# Side-chain choices in a minibinder for a ChrR cupin-like domain

A tryptophan stands out on one strand of the target, the ChrR Cupin-like domain protein from Burkholderiaceae. It shares the binding site with leucines, valines, serines and several charged residues. The binder, 68 residues long, meets this surface with two helices.

Target sequence: MQKSSNRETRSHYAIRQEDWRPLRIGDSHIPGYFWIPLSDDEDGAWSSYWMKIEAGARGPVHRHGTTELLVVHEGVLSDSDGATFTAGDVLTYAAGSNHATSSDTGCVVLVVARTGSTLAD

Starting binder sequence: SMEKIRELAKQLIANVQEFQSKKQAGELTPLAKRMMSEQISSTSDKLIEEIKKEKKKKKGKKKGKKKN

Folding the sequences together gives this model.
Amino acid sequence: MQKSSNRETRSHYAIRQEDWRPLRIGDSHIPGYFWIPLSDDEDGAWSSYWMKIEAGARGPVHRHGTTELLVVHEGVLSDSDGATFTAGDVLTYAAGSNHATSSDTGCVVLVVARTGSTLAD
Amino acid sequence: SMEKIRELAKQLIANVQEFQSKKQAGELTPLAKRMMSEQISSTSDKLIEEIKKEKKKKKGKKKGKKKN
């Protein structure tokens, strides 16, 4: 009854709701956007975090300072150019591009980006 | 291929989840951190490369380069 199936062979991490932090760009909070910092390469080659966009949230236009990989884990991610992406889809954004994201349904996305300040431009 | 891209994406999520699991458990020794960071770099690089291959395959017909 209390046995978990495959407990001995399972390696698992579940995203905990208390780990979500409000996402900020500079001093601004982005309503409906949350993240969980994961790890950064010590030499700056990459950084990673989970991102959650709540249903109905939309983010501001922002510029990518480095190449970013986005892997949609759950839900639907919308880009400002009208494209939508669902679980299992993978996107890349080139350094220097800008765009805004949103989600009508909510989504969770893995973001892997190079850790090089945004170049803030 | 799309199958490879999807496999690499699943692998990347697994790599990151394993890293987070060890971080949460306090099991992230300096060696484990380096090994797992290299794994994430490798998987992400392969994913970027595979996406580029898929794009080239789509337009390789126009520029199938050979020398002049």

Every structure and binding effect described here is computed rather than measured. Substitutions are always in the binder, and each variant is compared with the baseline, the best design so far.

## A9L/I40S/L47N

Q: Does A9L/I40S/L47N undermine what the baseline already does well?

A: Yes, predicted binding suffers greatly, and no reliable pose emerges. In the baseline, Ala9 grazes target Val71 and Val90, Ile40 rests on target Trp46, and Leu47 covers target Leu69 and Val90. Turning two hydrophobic contacts polar may be responsible, but the substitutions cannot be separated here.

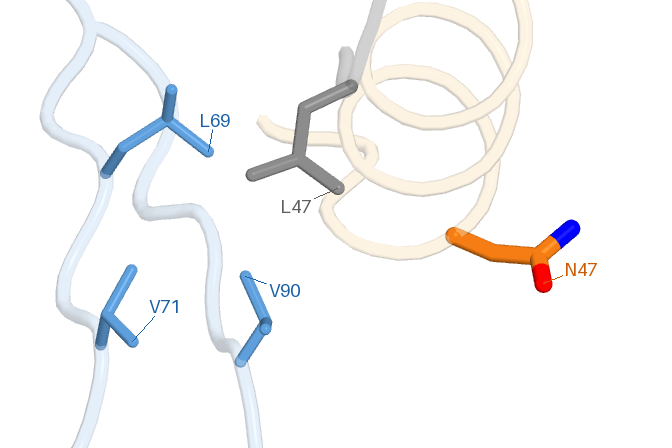
L47N overlaid on the baseline pose, with the old side chain gray, the new one orange, and target Leu69, Val71 and Val90 blue. These views use one predicted model apiece and draw its polar contacts as dashes; the text goes by what most predictions agree on, which may be fewer bonds.

## A9V/I40L/I48V

Q: What happens to affinity with A9V/I40L/I48V?

A: Predicted affinity falls steeply, leaving the binder's placement uncertain. Baseline Ile48 lies against target Leu69, and valine shortens its reach. All three side chains stay hydrophobic, which suggests that shape matters somewhere among them.

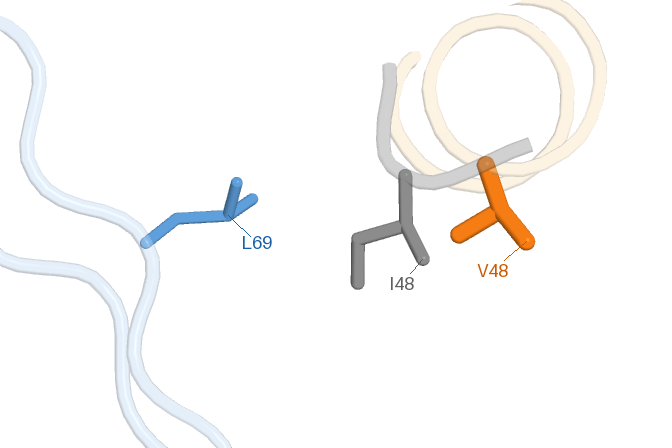
I48V overlaid on the baseline pose beside target Leu69.

## S37N

Q: With S37N, is binding tightened or loosened?

A: Loosened, by the prediction. Binder Ser37, in helix 2, touches target Trp46 and makes a backbone hydrogen bond with it. The variant has no dependable pose, so the cause is unclear.

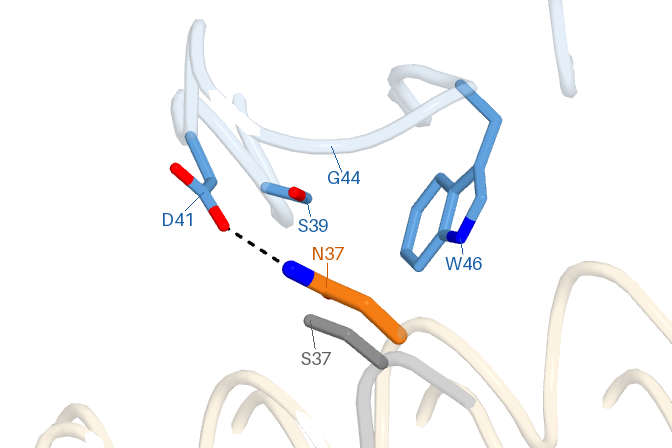
S37N with target Ser39, Asp41, Gly44 and Trp46.

## L47D

Q: So if I introduce L47D, does binding go down?

A: Yes, predicted binding drops sharply, with no convincing pose. Binder Leu47 sits on target Leu69 and Val90, where aspartate would probably bury a charge without a partner.

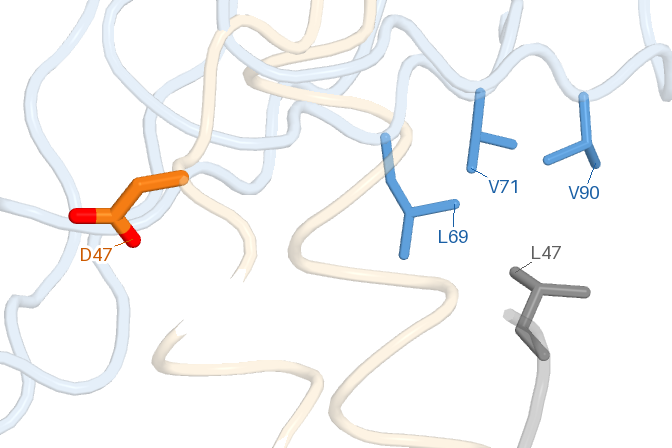
L47D overlaid on the baseline pose near target Leu69, Val71 and Val90.

## I40K

Q: Is I40K a gain, a loss or neutral for binding?

A: A large predicted loss. Binder Ile40 leans on target Trp46, whereas the lysine variant cannot be placed reliably. A flexible, charged side chain is probably a poor replacement for compact hydrocarbon here.

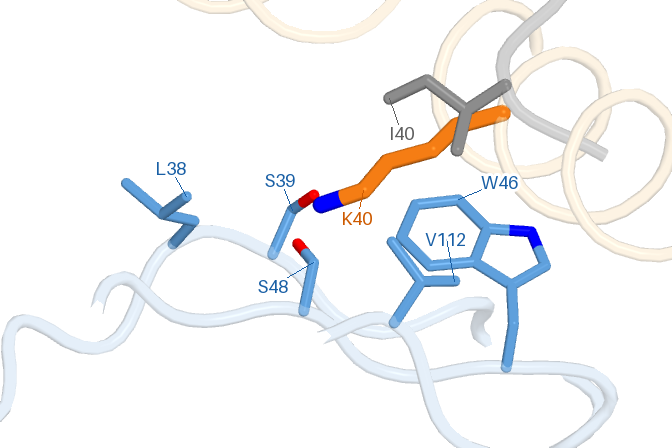
I40K overlaid on the baseline pose among target Leu38, Ser39, Trp46, Ser48 and Val112.

## V16N

Q: Does V16N undermine the baseline's hold on the target?

A: No, it is predicted to build on it. In helix 1, Asn16 keeps valine's contacts with target Leu38 and Leu110 and adds a hydrogen bond to target Ser48. Binder Phe19 also reaches target Leu38, although binder Arg6 loses its salt bridge to target Asp89 and binder Ser41 its hydrogen bond to target Trp46. Pairing a hydroxyl amid hydrophobic residues seems to outweigh those losses. V16N is carried forward.

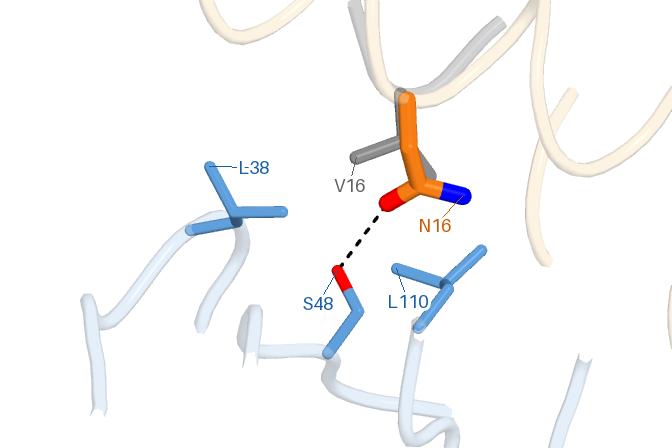
V16N with target Leu38, Ser48 and Leu110.

## S44A

Q: What happens to affinity when S44A is introduced?

A: Predicted affinity rises, and S44A joins the baseline. Both serine and alanine at this helix 2 position lie against target Trp46, so the contacts alone do not explain it. Alanine may help by favoring the helix and sparing a hydroxyl from burial.

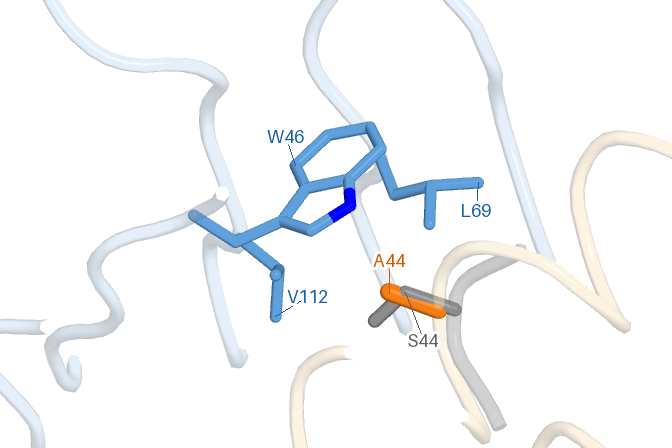
S44A with target Trp46, Leu69 and Val112.

## Q24R

Q: Does Q24R tighten binding or loosen it?

A: Seemingly neither, as modelled, so the baseline stands. Binder Gln24 hydrogen-bonds to target Asp19. Arginine makes that a salt bridge but also lies against the positively charged target Arg16, so attraction and repulsion may cancel.

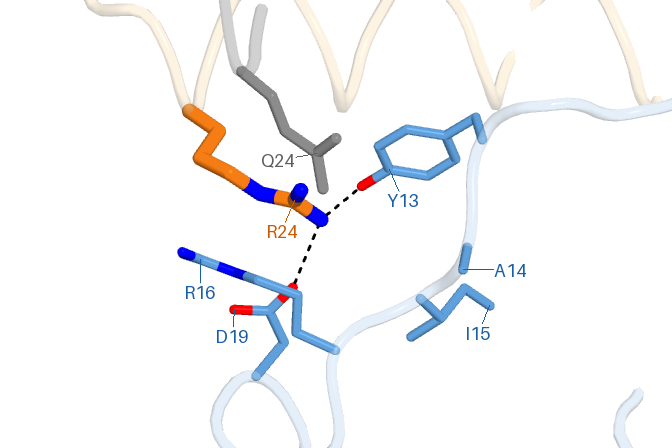
Q24R with target Tyr13, Ala14, Ile15, Arg16 and Asp19.

## R6M/I40M/L47F

Q: If I introduce R6M/I40M/L47F, does binding go down?

A: Yes, computed binding plunges, and no trustworthy pose remains. In this baseline, Arg6 and Ile40 only brush the target, while Leu47 is seated on target Leu69 and Val90. Crowding by phenylalanine is plausible, though this variant does not isolate it.

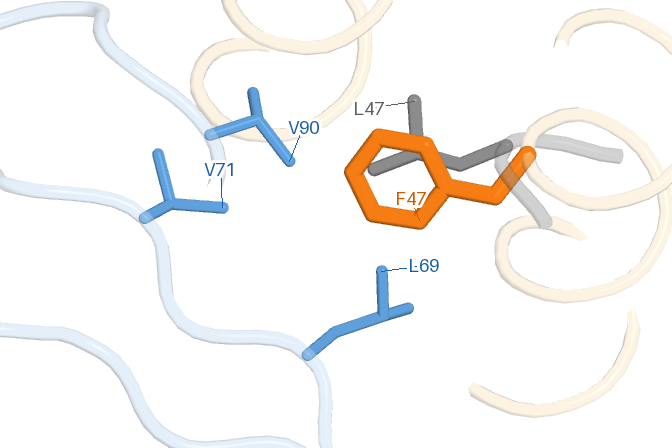
L47F overlaid on the baseline pose near target Leu69, Val71 and Val90.

## Q20I

Q: How would you label Q20I: gain, loss or neutral?

A: A loss in predicted binding, and a large one. Binder Gln20 touches target Leu38 and hydrogen-bonds to target Trp50. Isoleucine keeps the former contact and adds target Tyr13 and Ile36, but cannot make the bond. Elsewhere, binder Lys23 bonds to the backbone of target Pro37, and binder Ser41 meets target Trp46. These additions apparently fail to make up for the lost polar pairing.

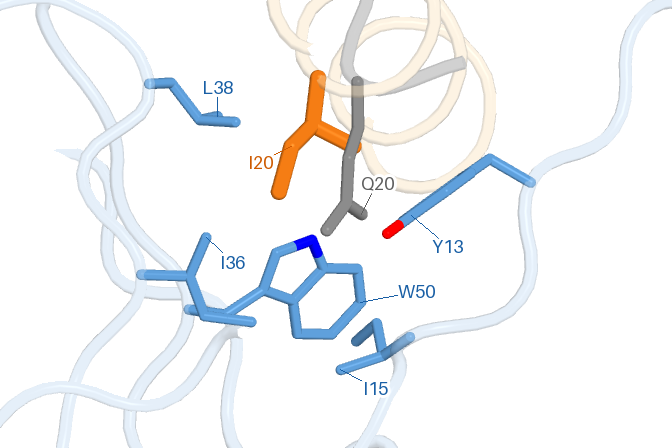
Q20I with target Tyr13, Ile15, Ile36, Leu38 and Trp50.

## Q24R/S37N/I48Y

Q: Does Q24R/S37N/I48Y undermine what the baseline does well?

A: No, predicted binding improves, and all three substitutions are carried forward. Binder Arg24 forms a salt bridge with target Asp19 and bonds to the backbone of target Ala14, while still lying against target Arg16. Binder Asn37 keeps the hydrogen bond that serine now makes to target Ser39 and adds contact with target Asp41. Binder Tyr48 retains isoleucine's contacts with target Trp46 and Leu69 and extends to target Thr67. In addition, binder Ser21 meets target Tyr13, and binder Lys55 bonds to target Thr92.

Tyrosine's broader coverage is a tempting explanation, since Q24R alone is neutral and S37N alone hurts the starting design. But I48Y is not isolated, so the credit belongs to the combination.

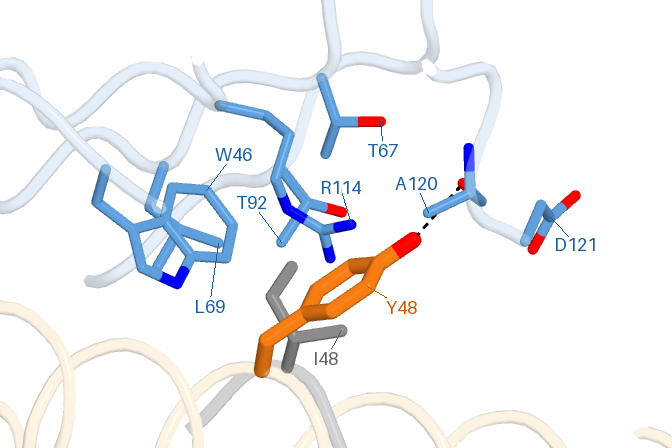
I48Y with target Trp46, Thr67, Leu69, Thr92 and Arg114.

## N16D

Q: What happens to affinity with N16D?

A: Expected affinity falls heavily, and the pose becomes uncertain. Binder Asn16 bonds to target Ser48 beside target Leu38 and Leu110. Aspartate has nearly the same shape, so the cost of burying its charge is the likely cause.

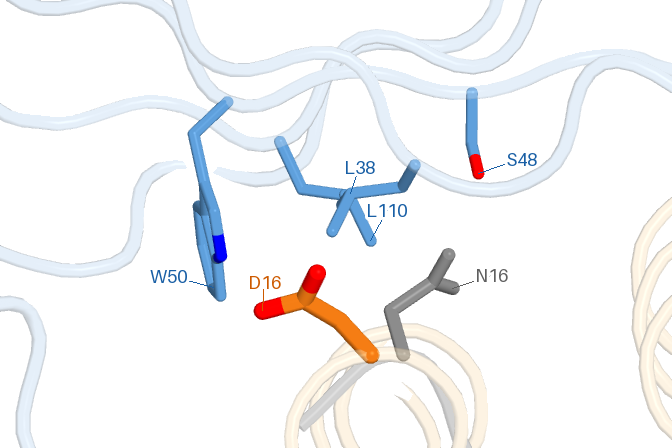
N16D overlaid on the baseline pose among target Leu38, Ser48, Trp50 and Leu110.

## R6Q

Q: With R6Q, is binding tightened or loosened?

A: Neither, by the look of the prediction, and the baseline keeps Arg6. That residue's salt bridge to target Asp89 is present again in this baseline, while glutamine makes no lasting contact. The bridge seems to contribute little.

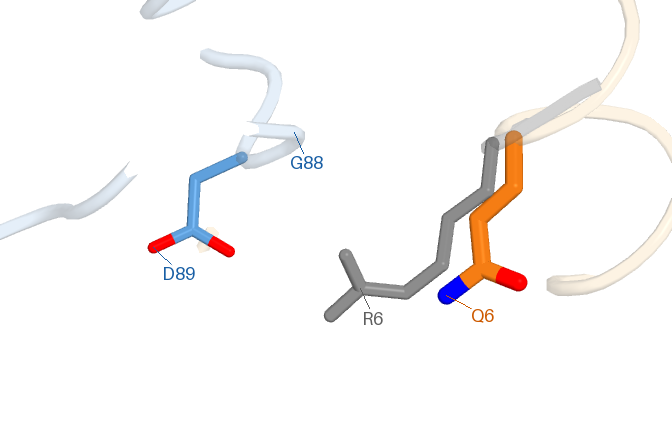
R6Q with target Gly88 and Asp89.

## A9V/I13V/K55S

Q: So if I introduce A9V/I13V/K55S, does binding go down?

A: Yes, modelled binding drops. Binder Val9 adds target Val90 to alanine's contact with target Val71. However, binder Val13 only skims target Trp50, Val71, His73 and Leu110, where isoleucine nestles, and binder Ser55 loses the bond to target Thr92.

Nearby, target Val90 trades binder Ile5 for Ile51, binder Leu12 leaves target Leu110, and binder Asn37 leaves target Asp41. Looser packing may explain the result, but no single substitution can be blamed.

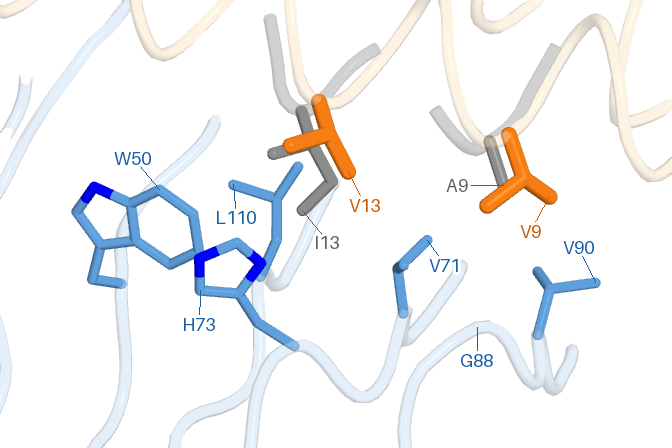
I13V and A9V with target Trp50, Val71, His73, Gly88, Val90 and Leu110.

## A44F

Q: Is A44F a gain, a loss or neutral?

A: A large predicted loss, with no credible pose. Binder Ala44 lies directly against target Trp46, in a space that seems to admit alanine or serine but not a phenyl ring.

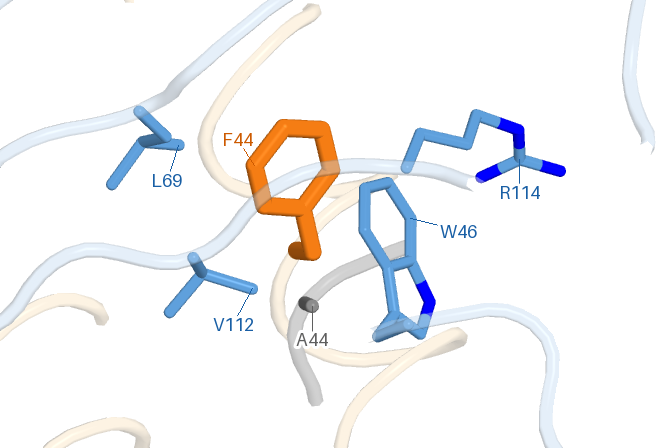
A44F overlaid on the baseline pose near target Trp46, Leu69, Val112 and Arg114.

## N16Q

Q: Does N16Q undermine the baseline's hold on the target?

A: Yes, severely, according to the prediction. Binder Gln16 still touches target Leu38 and Leu110 but misses the bond to target Ser48. Binder Leu12 also loses target Val112, binder Ile13 loses target Leu110, and binder Arg24 loses its bond to target Ala14. The extra methylene probably misplaces the amide and nudges helix 1.

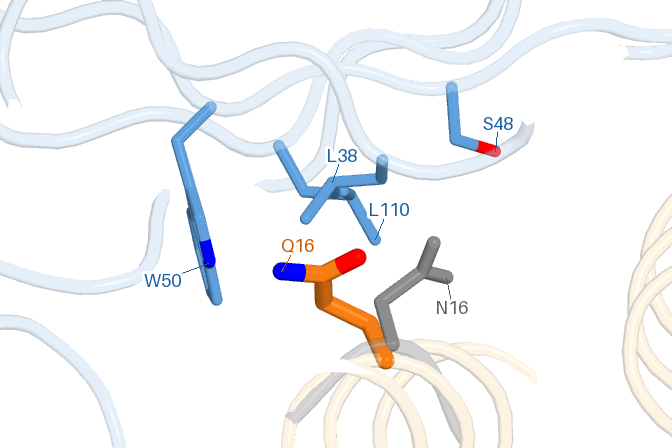
N16Q with target Leu38, Ser48, Trp50 and Leu110.

## L47F

Q: What happens to affinity when L47F is introduced alone?

A: Predicted affinity falls sharply, and the binder finds no reliable placement. Binder Leu47 fits against target Leu69 and Val90. Phenylalanine is hydrophobic too, so its bulk and flat shape are the likely problem.

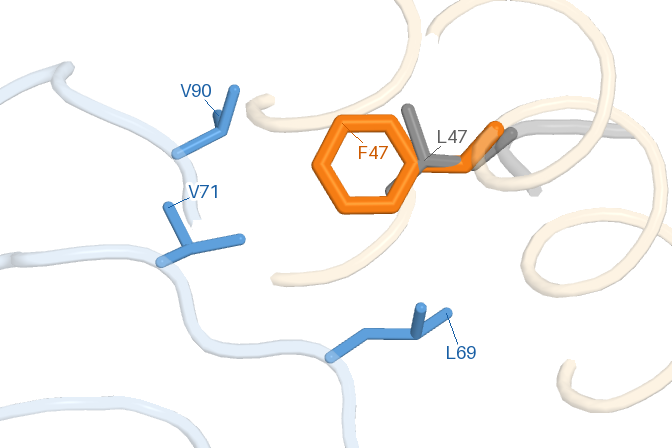
L47F with target Leu69, Val71 and Val90.

## What this target wants from a binder

The best design carries V16N/Q24R/S37N/S44A/I48Y. It is predicted to bind far better than the start, with a confidently modelled interface.

Final binder sequence: SMEKIRELAKQLIANNQEFQSKKRAGELTPLAKRMMNEQISSTADKLYEEIKKEKKKKKGKKKGKKKN

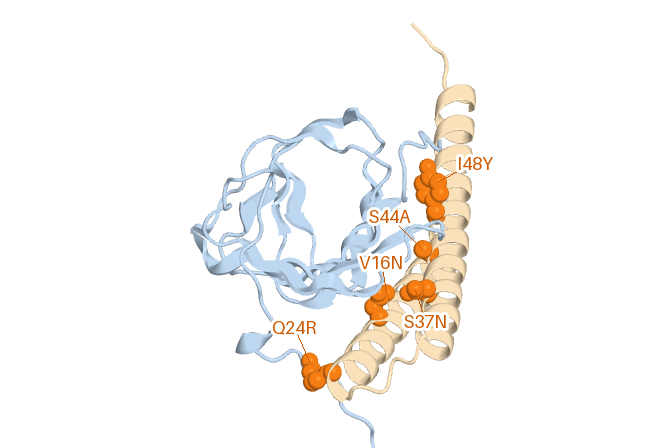
The final complex, with the target pale blue, the binder pale orange and the side chains that differ from the start as orange spheres.

On helix 1, the predictions favor hydrophobic packing combined with precisely placed neutral amides. Binder Leu12 and Ile13 cover the patch around target Leu110, binder Asn16 pairs with target Ser48, and binder Gln20 pairs with target Trp50. They disfavor negative charge or extra length at position 16, and trading the amide at 20 for isoleucine. Salt bridges from binder positions 6 and 24 appear to matter little on their own.

On helix 2, they favor isoleucine at 40, a small alanine at 44 against target Trp46, and leucine at 47 on target Leu69 and Val90. Binder Tyr48 is supported in company with Arg24 and Asn37. The choices they weigh against are lysine at 40, aspartate at 47, and a bulky phenyl ring at either 44 or 47.